The target here is 7,8-dihydroneopterin aldolase from an actinobacterium, an enzyme of folate biosynthesis. The binder is a nanobody, a single antibody domain that reaches its target mainly through three loops, CDR1, CDR2 and CDR3. Every structure below is modelled and every change in binding is computed; nothing has been measured at the bench, so whether any of these designs really binds is unknown.

Target sequence: MNDRIVIAGLRELGVHGVLPEEQTRPQPFEVDVELTVDLAEPGESDALDDTVDYSAVSEAVSRVVKSEQYHLLERLASRIAEVCKSDPRVTAVTVTVRKLHPPVRAMVDHVAVRVER
Starting nanobody sequence: QVQLVESGGGSVQAGGSLRLSCVASGDTDTILSMGWFRQAPGKEREGVAALTTFFGNKYYADSVKGRFTVSLDNAKNTVYLQMNSLKPEDTALYYCAAAVSSVEDKLDPSSYNYWGQGTQVTVSA

Residues are numbered sequentially along each chain. The site poses a mixed chemical problem. The target's Ala56, Val57, Ala60, Val64 and Val83 offer a small nonpolar surface, while Arg63, Arg79, Glu82 and Lys85 surround it with charge. A binder must cover the first without leaving the second poorly matched. In the starting model, the binder's Phe54 and Phe55 (CDR2) lie over the nonpolar surface, Leu32 (CDR1) rests against Arg79, Glu82 and Val83, and the backbones of Thr30 (CDR1) and Val100 (CDR3) each hydrogen-bond to Arg79. This design is the first template; each variant is compared with the template of the moment.

Here T30V + S102H is examined. Binding to the target is predicted to be enhanced by it, plainly, and the variant becomes the template. In CDR1, residue 30 keeps its backbone hydrogen bond to the target's Arg79 whether it is threonine or valine. In CDR3, Ser102 only grazes Glu82, Lys85 and Ser86, whereas His102 lies against Lys85. The larger, aromatic side chain probably offers more surface, though the two replacements are not separated.

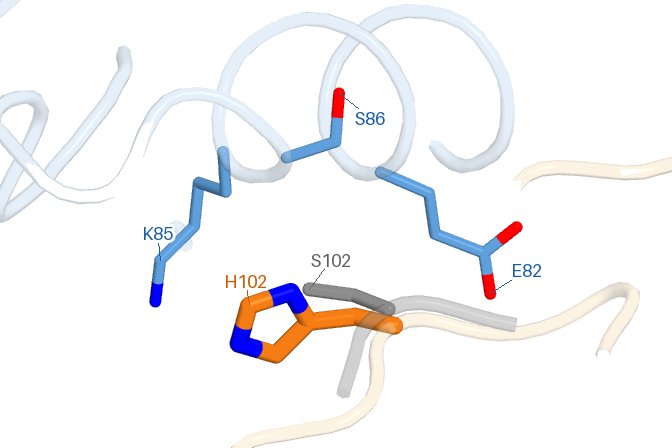
S102H in close-up, old side chain gray and new one orange, with the target's Glu82, Lys85 and Ser86 in blue. Throughout, dashed lines are the polar contacts of just the one model drawn; only those that persist from model to model count as bonds in the text.

Assessed next is L32G + S101P; the binder is predicted to underperform the template by a wide margin, so the template stays. Leu32 in CDR1 covers the target's Arg79, Glu82 and Val83, while Ser101 in CDR3 makes only slight contact with Glu82. The model does not settle on a reliable placement for the variant, so new contacts cannot be read. Glycine has no side chain to replace leucine's nonpolar bulk, a likely part of the loss, but proline arrives at the same time.

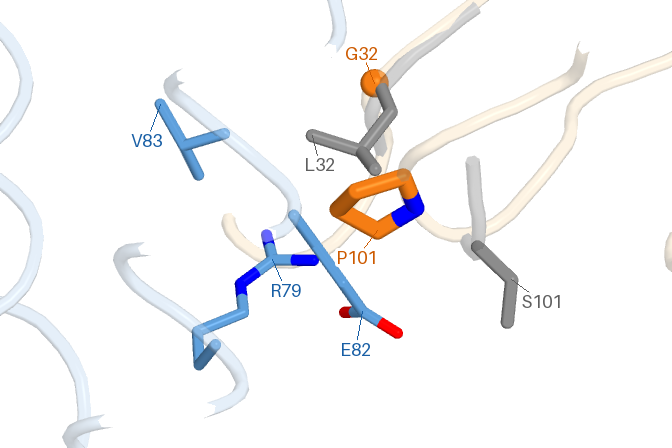
L32G and S101P laid onto the earlier design's pose, near the target's Arg79, Glu82 and Val83.

The V30Q + F55R + V100Q variant is built from the template. Toward the target, it is predicted to be much the weaker binder, and it is set aside. Phe55 in CDR2 packs against the target's Ala56, Val57, Ala60 and Asp87; Val30 and Val100 reach Arg79 through their backbones. None of these contacts can be confirmed in the variant. A charged arginine probably suits the small nonpolar residues under position 55 poorly, but the three replacements share the result.

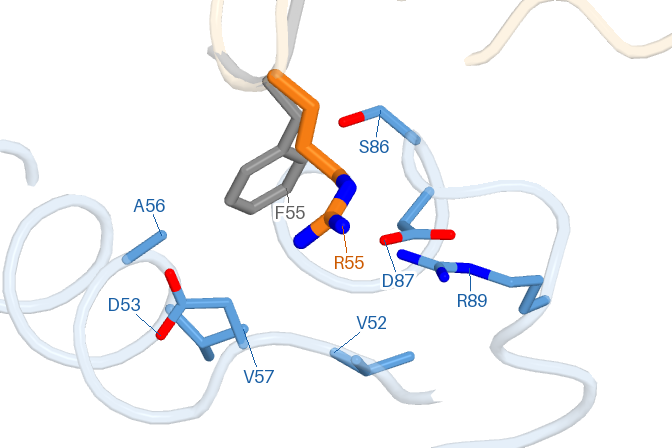
F55R laid onto the earlier design's pose, with the target's Ala56, Val57 and Asp87 among the residues drawn.

With F54Y + V100K, predicted binding weakens, plainly rather than drastically, and the template is kept. Phe54 in CDR2 sits over the target's Ala60, Arg63, Val64 and Val83. Tyrosine keeps the aromatic ring but adds a polar hydroxyl, which may be unwelcome on this largely nonpolar patch. Lysine at 100 also brings positive charge to a position whose backbone bonds to Arg79. The modelled pose is too uncertain to divide the blame.

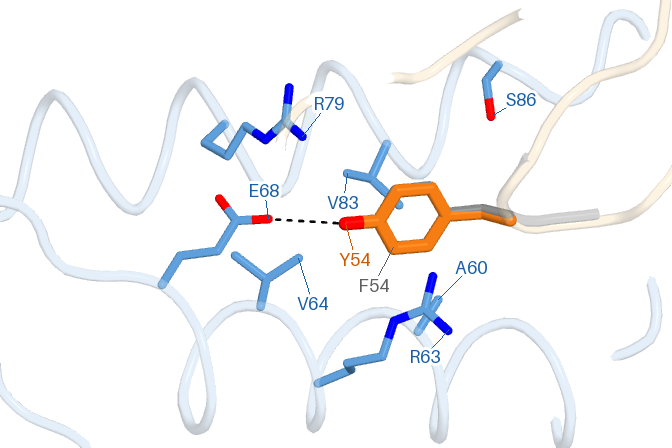
F54Y in close-up, with the target's Ala60, Arg63, Val64 and Val83 among the residues drawn.

From what the model says, I31V + F55R + V100A likely diminishes binding, and by a large amount; the template stands. Ile31 in CDR1 only brushes the target's Arg79, and valine is a modest trim of a similar side chain. Phe55 again gives up its place over Ala56, Val57, Ala60 and Asp87 to a charged arginine, the most drastic chemical change of the three. That makes it a reasonable suspect, not a proven one, since the variant's contacts cannot be trusted.

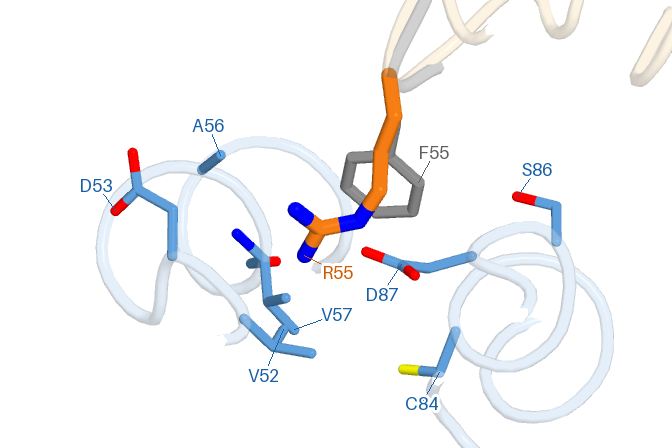
F55R laid onto the earlier design's pose, beside the target's Ala56, Val57, Ser86 and Asp87.

Substitution set V30R + E104D; predicted standing against the template: about level, so nothing is carried forward. Arg30 keeps the backbone hydrogen bond to the target's Arg79, lies against Glu68 and hydrogen-bonds to Tyr70. It also comes close to Arg75, which carries the same charge. That repulsion may offset the new contacts. In CDR3, residue 104 has no steady contact with the target as either glutamate or aspartate.

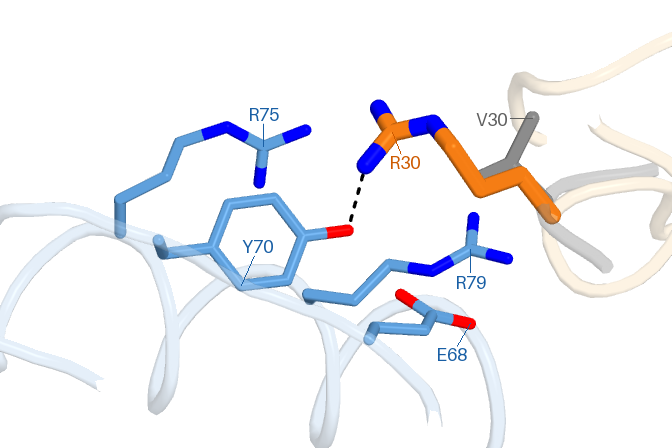
V30R in close-up, with the target's Glu68, Tyr70, Arg75 and Arg79.

Here F54H + V100E + S101H is examined. Binding to the target is predicted to be greatly diminished by it, and the template is unchanged. Phe54 covers the target's Ala60, Arg63, Val64 and Val83; histidine is also aromatic, but smaller and more polar, so it probably fills this patch less well. Glutamate at 100 and histidine at 101 change CDR3 too, and without a dependable pose their shares remain unknown.

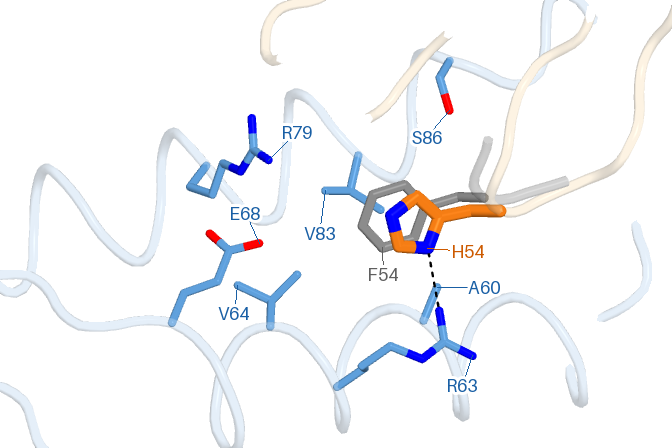
F54H in close-up, with the target's Ala60, Arg63, Val64 and Val83 among the residues drawn.

Assessed next is V30T + S101P; the binder is predicted to perform like the template, which therefore stays. Thr30 retains the backbone hydrogen bond to the target's Arg79, and Pro101 touches Glu82 as lightly as Ser101 does. Little changes at the interface, in keeping with the result. Proline at 101 is evidently tolerated in this pairing, which shifts suspicion for the earlier L32G + S101P loss toward the missing leucine.

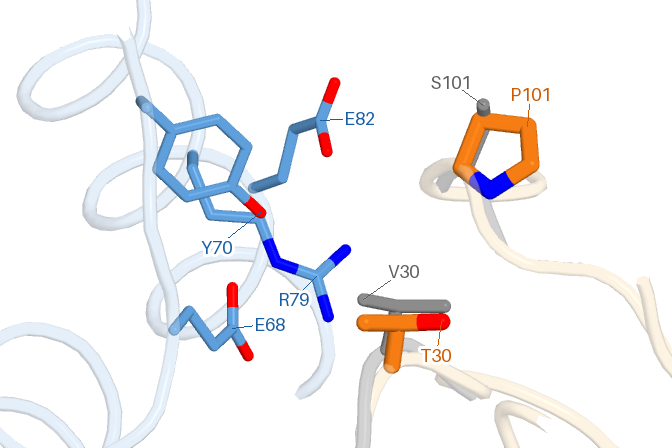
V30T and S101P in close-up, with the target's Glu68, Tyr70, Arg79 and Glu82.

The F54P + F55L variant is built from the template. Toward the target, it is predicted to be far the weaker binder, and it is not adopted. Both replacements fall in CDR2, where Phe54 covers the target's Ala60, Arg63, Val64 and Val83, and Phe55 covers Ala56, Val57, Ala60 and Asp87. Proline and leucine are nonpolar, yet neither is aromatic. Losing both rings probably costs packing surface, although the model gives no firm view of what replaces it.

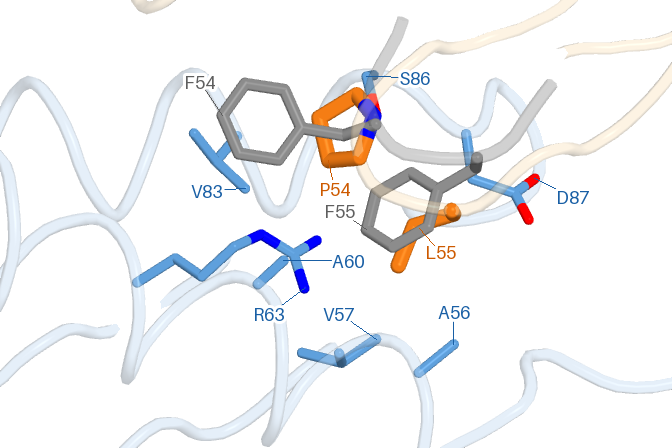
F54P and F55L in close-up, with the target's Ala56, Val57, Ala60, Arg63 and Val83 among the residues drawn.

With F54N + F55S + S101A, predicted binding weakens severely, and the template remains. Asparagine and serine are small and polar where the two phenylalanines cover the target's nonpolar Ala56, Val57, Ala60, Val64 and Val83. That mismatch is the likeliest reason. Ser101 has only a faint contact with Glu82 to lose, but its change to alanine is not tested separately, and the variant's pose is unresolved.

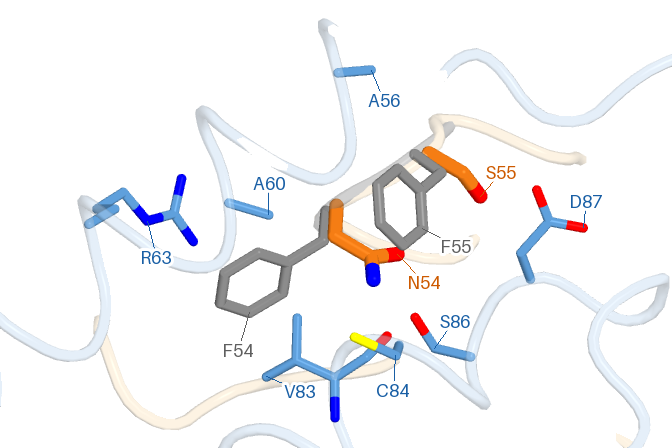
F54N and F55S laid onto the earlier design's pose, near the target's Ala56, Ala60, Arg63 and Val83.

From what the model says, V30K + T52I + F54M likely diminishes binding, by a large amount, and the template is retained. Methionine at 54 is nonpolar but lacks the aromatic ring that Phe54 sets against the target's Ala60, Arg63, Val64 and Val83. Isoleucine at 52, also in CDR2, replaces a polar threonine that lightly touches Ser86. Either change could contribute, as could Lys30; no reliable contacts survive to tell them apart.

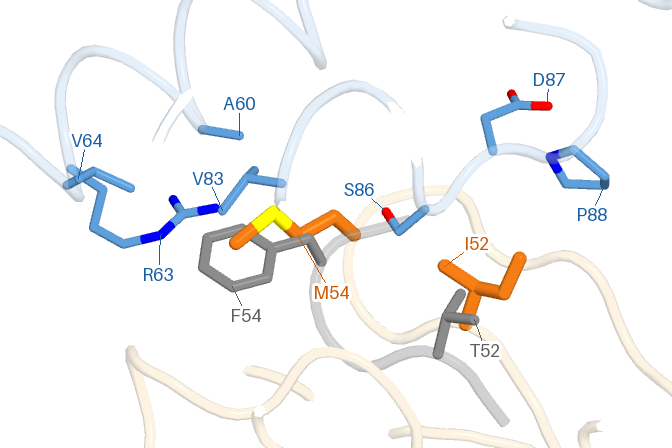
T52I and F54M in close-up, with the target's Ala60, Arg63, Val64, Val83 and Ser86 among the residues drawn.

Substitution set D29S + T52S + F54A; predicted standing against the template: far below it, so the template holds. Alanine at 54 is nonpolar but much smaller than phenylalanine, and probably leaves the target's Ala60, Arg63, Val64 and Val83 less covered. In CDR1, Asp29 makes slight contact with Arg63, Ser67, Glu68 and Arg79, and serine removes its negative charge. Ser52 keeps a hydroxyl but is smaller than threonine. The combined loss cannot be apportioned.

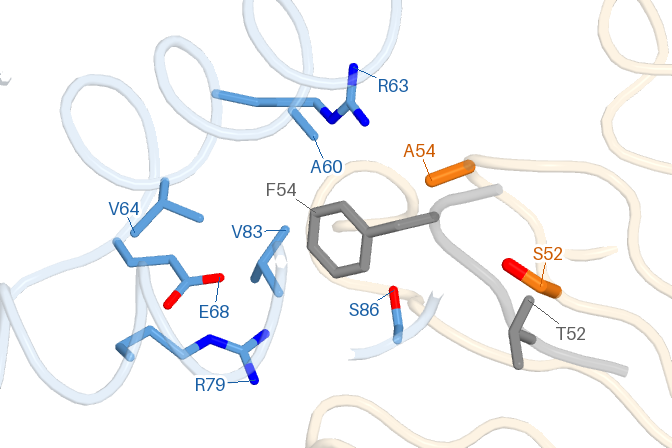
T52S and F54A in close-up, with the target's Ala60, Arg63, Val64, Val83 and Ser86 among the residues drawn.

Here A99G + H102Y + L107E is examined. Binding to the target is predicted to be essentially unaffected by it, and the template carries on. All three positions are in CDR3. Tyr102 lies against the target's Lys85, as His102 does, and adds Ser86. One aromatic side chain thus seems to stand in for another. Residues 99 and 107 have no steady contact with the target before or after replacement.

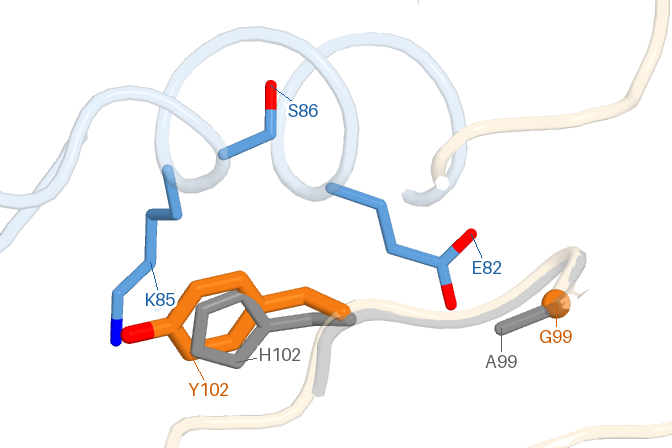
A99G and H102Y in close-up, with the target's Glu82, Lys85 and Ser86.

Assessed next is T52N + S101G + K106Y; the binder is predicted to outperform the template by a wide margin, and it becomes the new template. Asn52 hydrogen-bonds to the target's Ser86, which Thr52 only touches, and the side chain of Tyr106 in CDR3 hydrogen-bonds to the backbone of the same Ser86, where Lys106 has no steady contact. Gly101 still grazes Glu82. Elsewhere, Leu32 shifts from Arg79 and Glu82 toward Ser86 while keeping Val83, and the backbones of Thr53 and His102 gain hydrogen bonds to Arg63 and Glu82. The new polar contacts plausibly explain the gain, but only as a group.

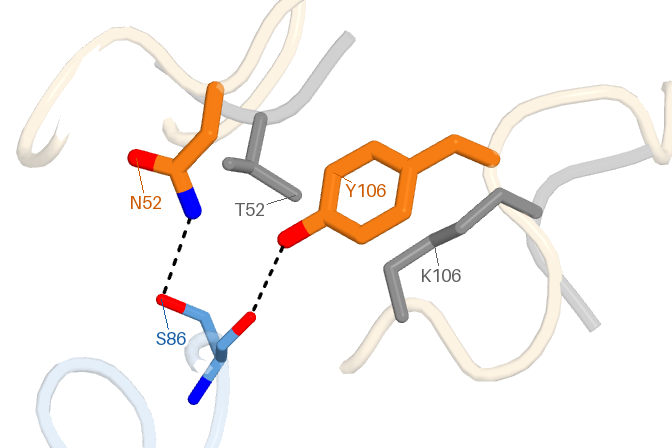
T52N and K106Y in close-up at the target's Ser86.

The S33A + N57S + V103M variant is built from the template. Toward the target, it is predicted to be plainly the stronger binder, and it is carried forward as the template. The contacts do not explain why. Met103 in CDR3 gains only a light touch on the target's Lys85 and Ser86, residues 33 and 57 have no steady contact in either version, and the backbone hydrogen bond from His102 to Glu82 disappears.

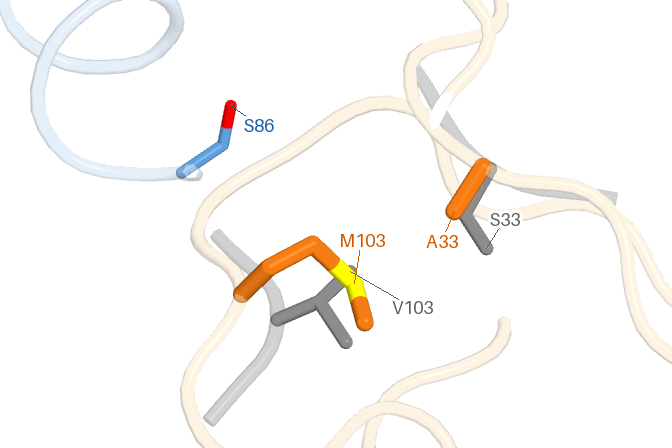
S33A and V103M in close-up near the target's Ser86.

With F54D + F55T + Y106H, predicted binding weakens drastically, and the template is left as it is. Aspartate is charged and threonine is small and polar, so both probably suit the nonpolar surface of the target's Ala56, Val57, Ala60, Val64 and Val83 poorly. Histidine at 106 also puts at risk Tyr106's side-chain hydrogen bond to the backbone of Ser86. No trustworthy pose shows which loss matters most.

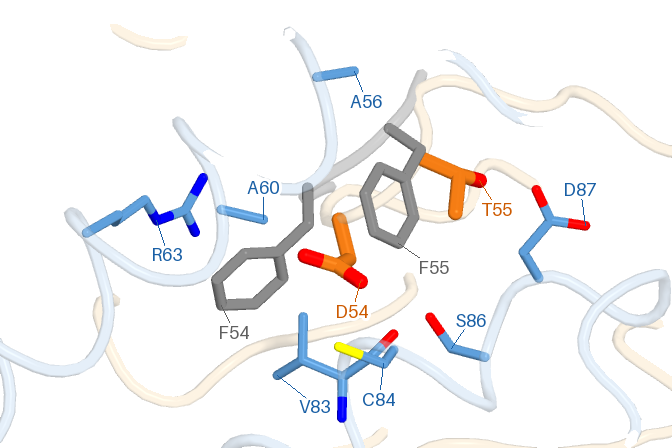
F54D and F55T laid onto the earlier design's pose, near the target's Ala56, Ala60, Arg63 and Val83.

The best design overall is therefore the S33A + N57S + V103M variant, which also carries T30V, S102H, T52N, S101G and K106Y. It is predicted to bind far better than the starting nanobody.

Final nanobody sequence: QVQLVESGGGSVQAGGSLRLSCVASGDTDVILAMGWFRQAPGKEREGVAALNTFFGSKYYADSVKGRFTVSLDNAKNTVYLQMNSLKPEDTALYYCAAAVGHMEDYLDPSSYNYWGQGTQVTVSA

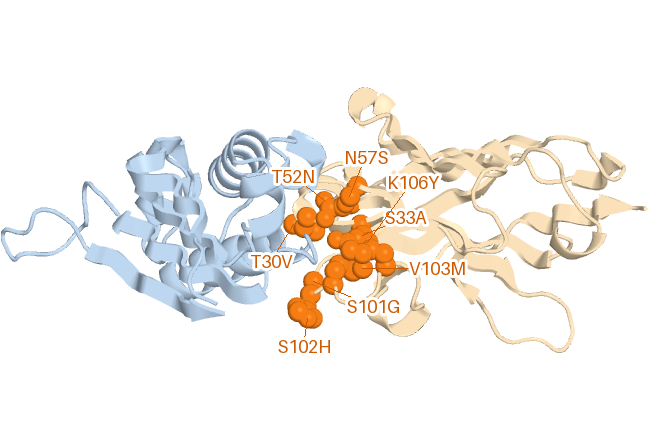
The whole final complex, target in pale blue and binder in pale orange, with side chains that differ from the start shown as orange spheres.

What the predictions favor is a binder that keeps large, nonpolar aromatic side chains at 54 and 55, over the target's Ala56, Val57, Ala60, Val64 and Val83. Every tested departure from phenylalanine at either position comes with a predicted loss, whether the newcomer is charged, polar, small, or nonpolar without a ring. Tyrosine at 54 belongs to the mildest of these losses. Because each such variant changes more than one position, the individual costs stay unknown.

Around that core, the target's Ser86 appears to reward polar partners: asparagine at 52 and tyrosine at 106 are favored together, though neither is tested alone. Leucine at 32 looks worth keeping for its nonpolar contact with Val83; glycine is the only alternative tried. An aromatic residue at 102 seems suitable, histidine and tyrosine performing alike, although His102 is not among the clear contacts of the final model.

Position 30 is more permissive. Its bond to Arg79 comes from the backbone, and valine, threonine and arginine are all accommodated. Position 100 also bonds to Arg79 through its backbone, but its replacements appear only in losing combinations, so keeping valine is the cautious choice. The main things to avoid are charge, polarity or lost bulk at 54 and 55, and an empty position at 32.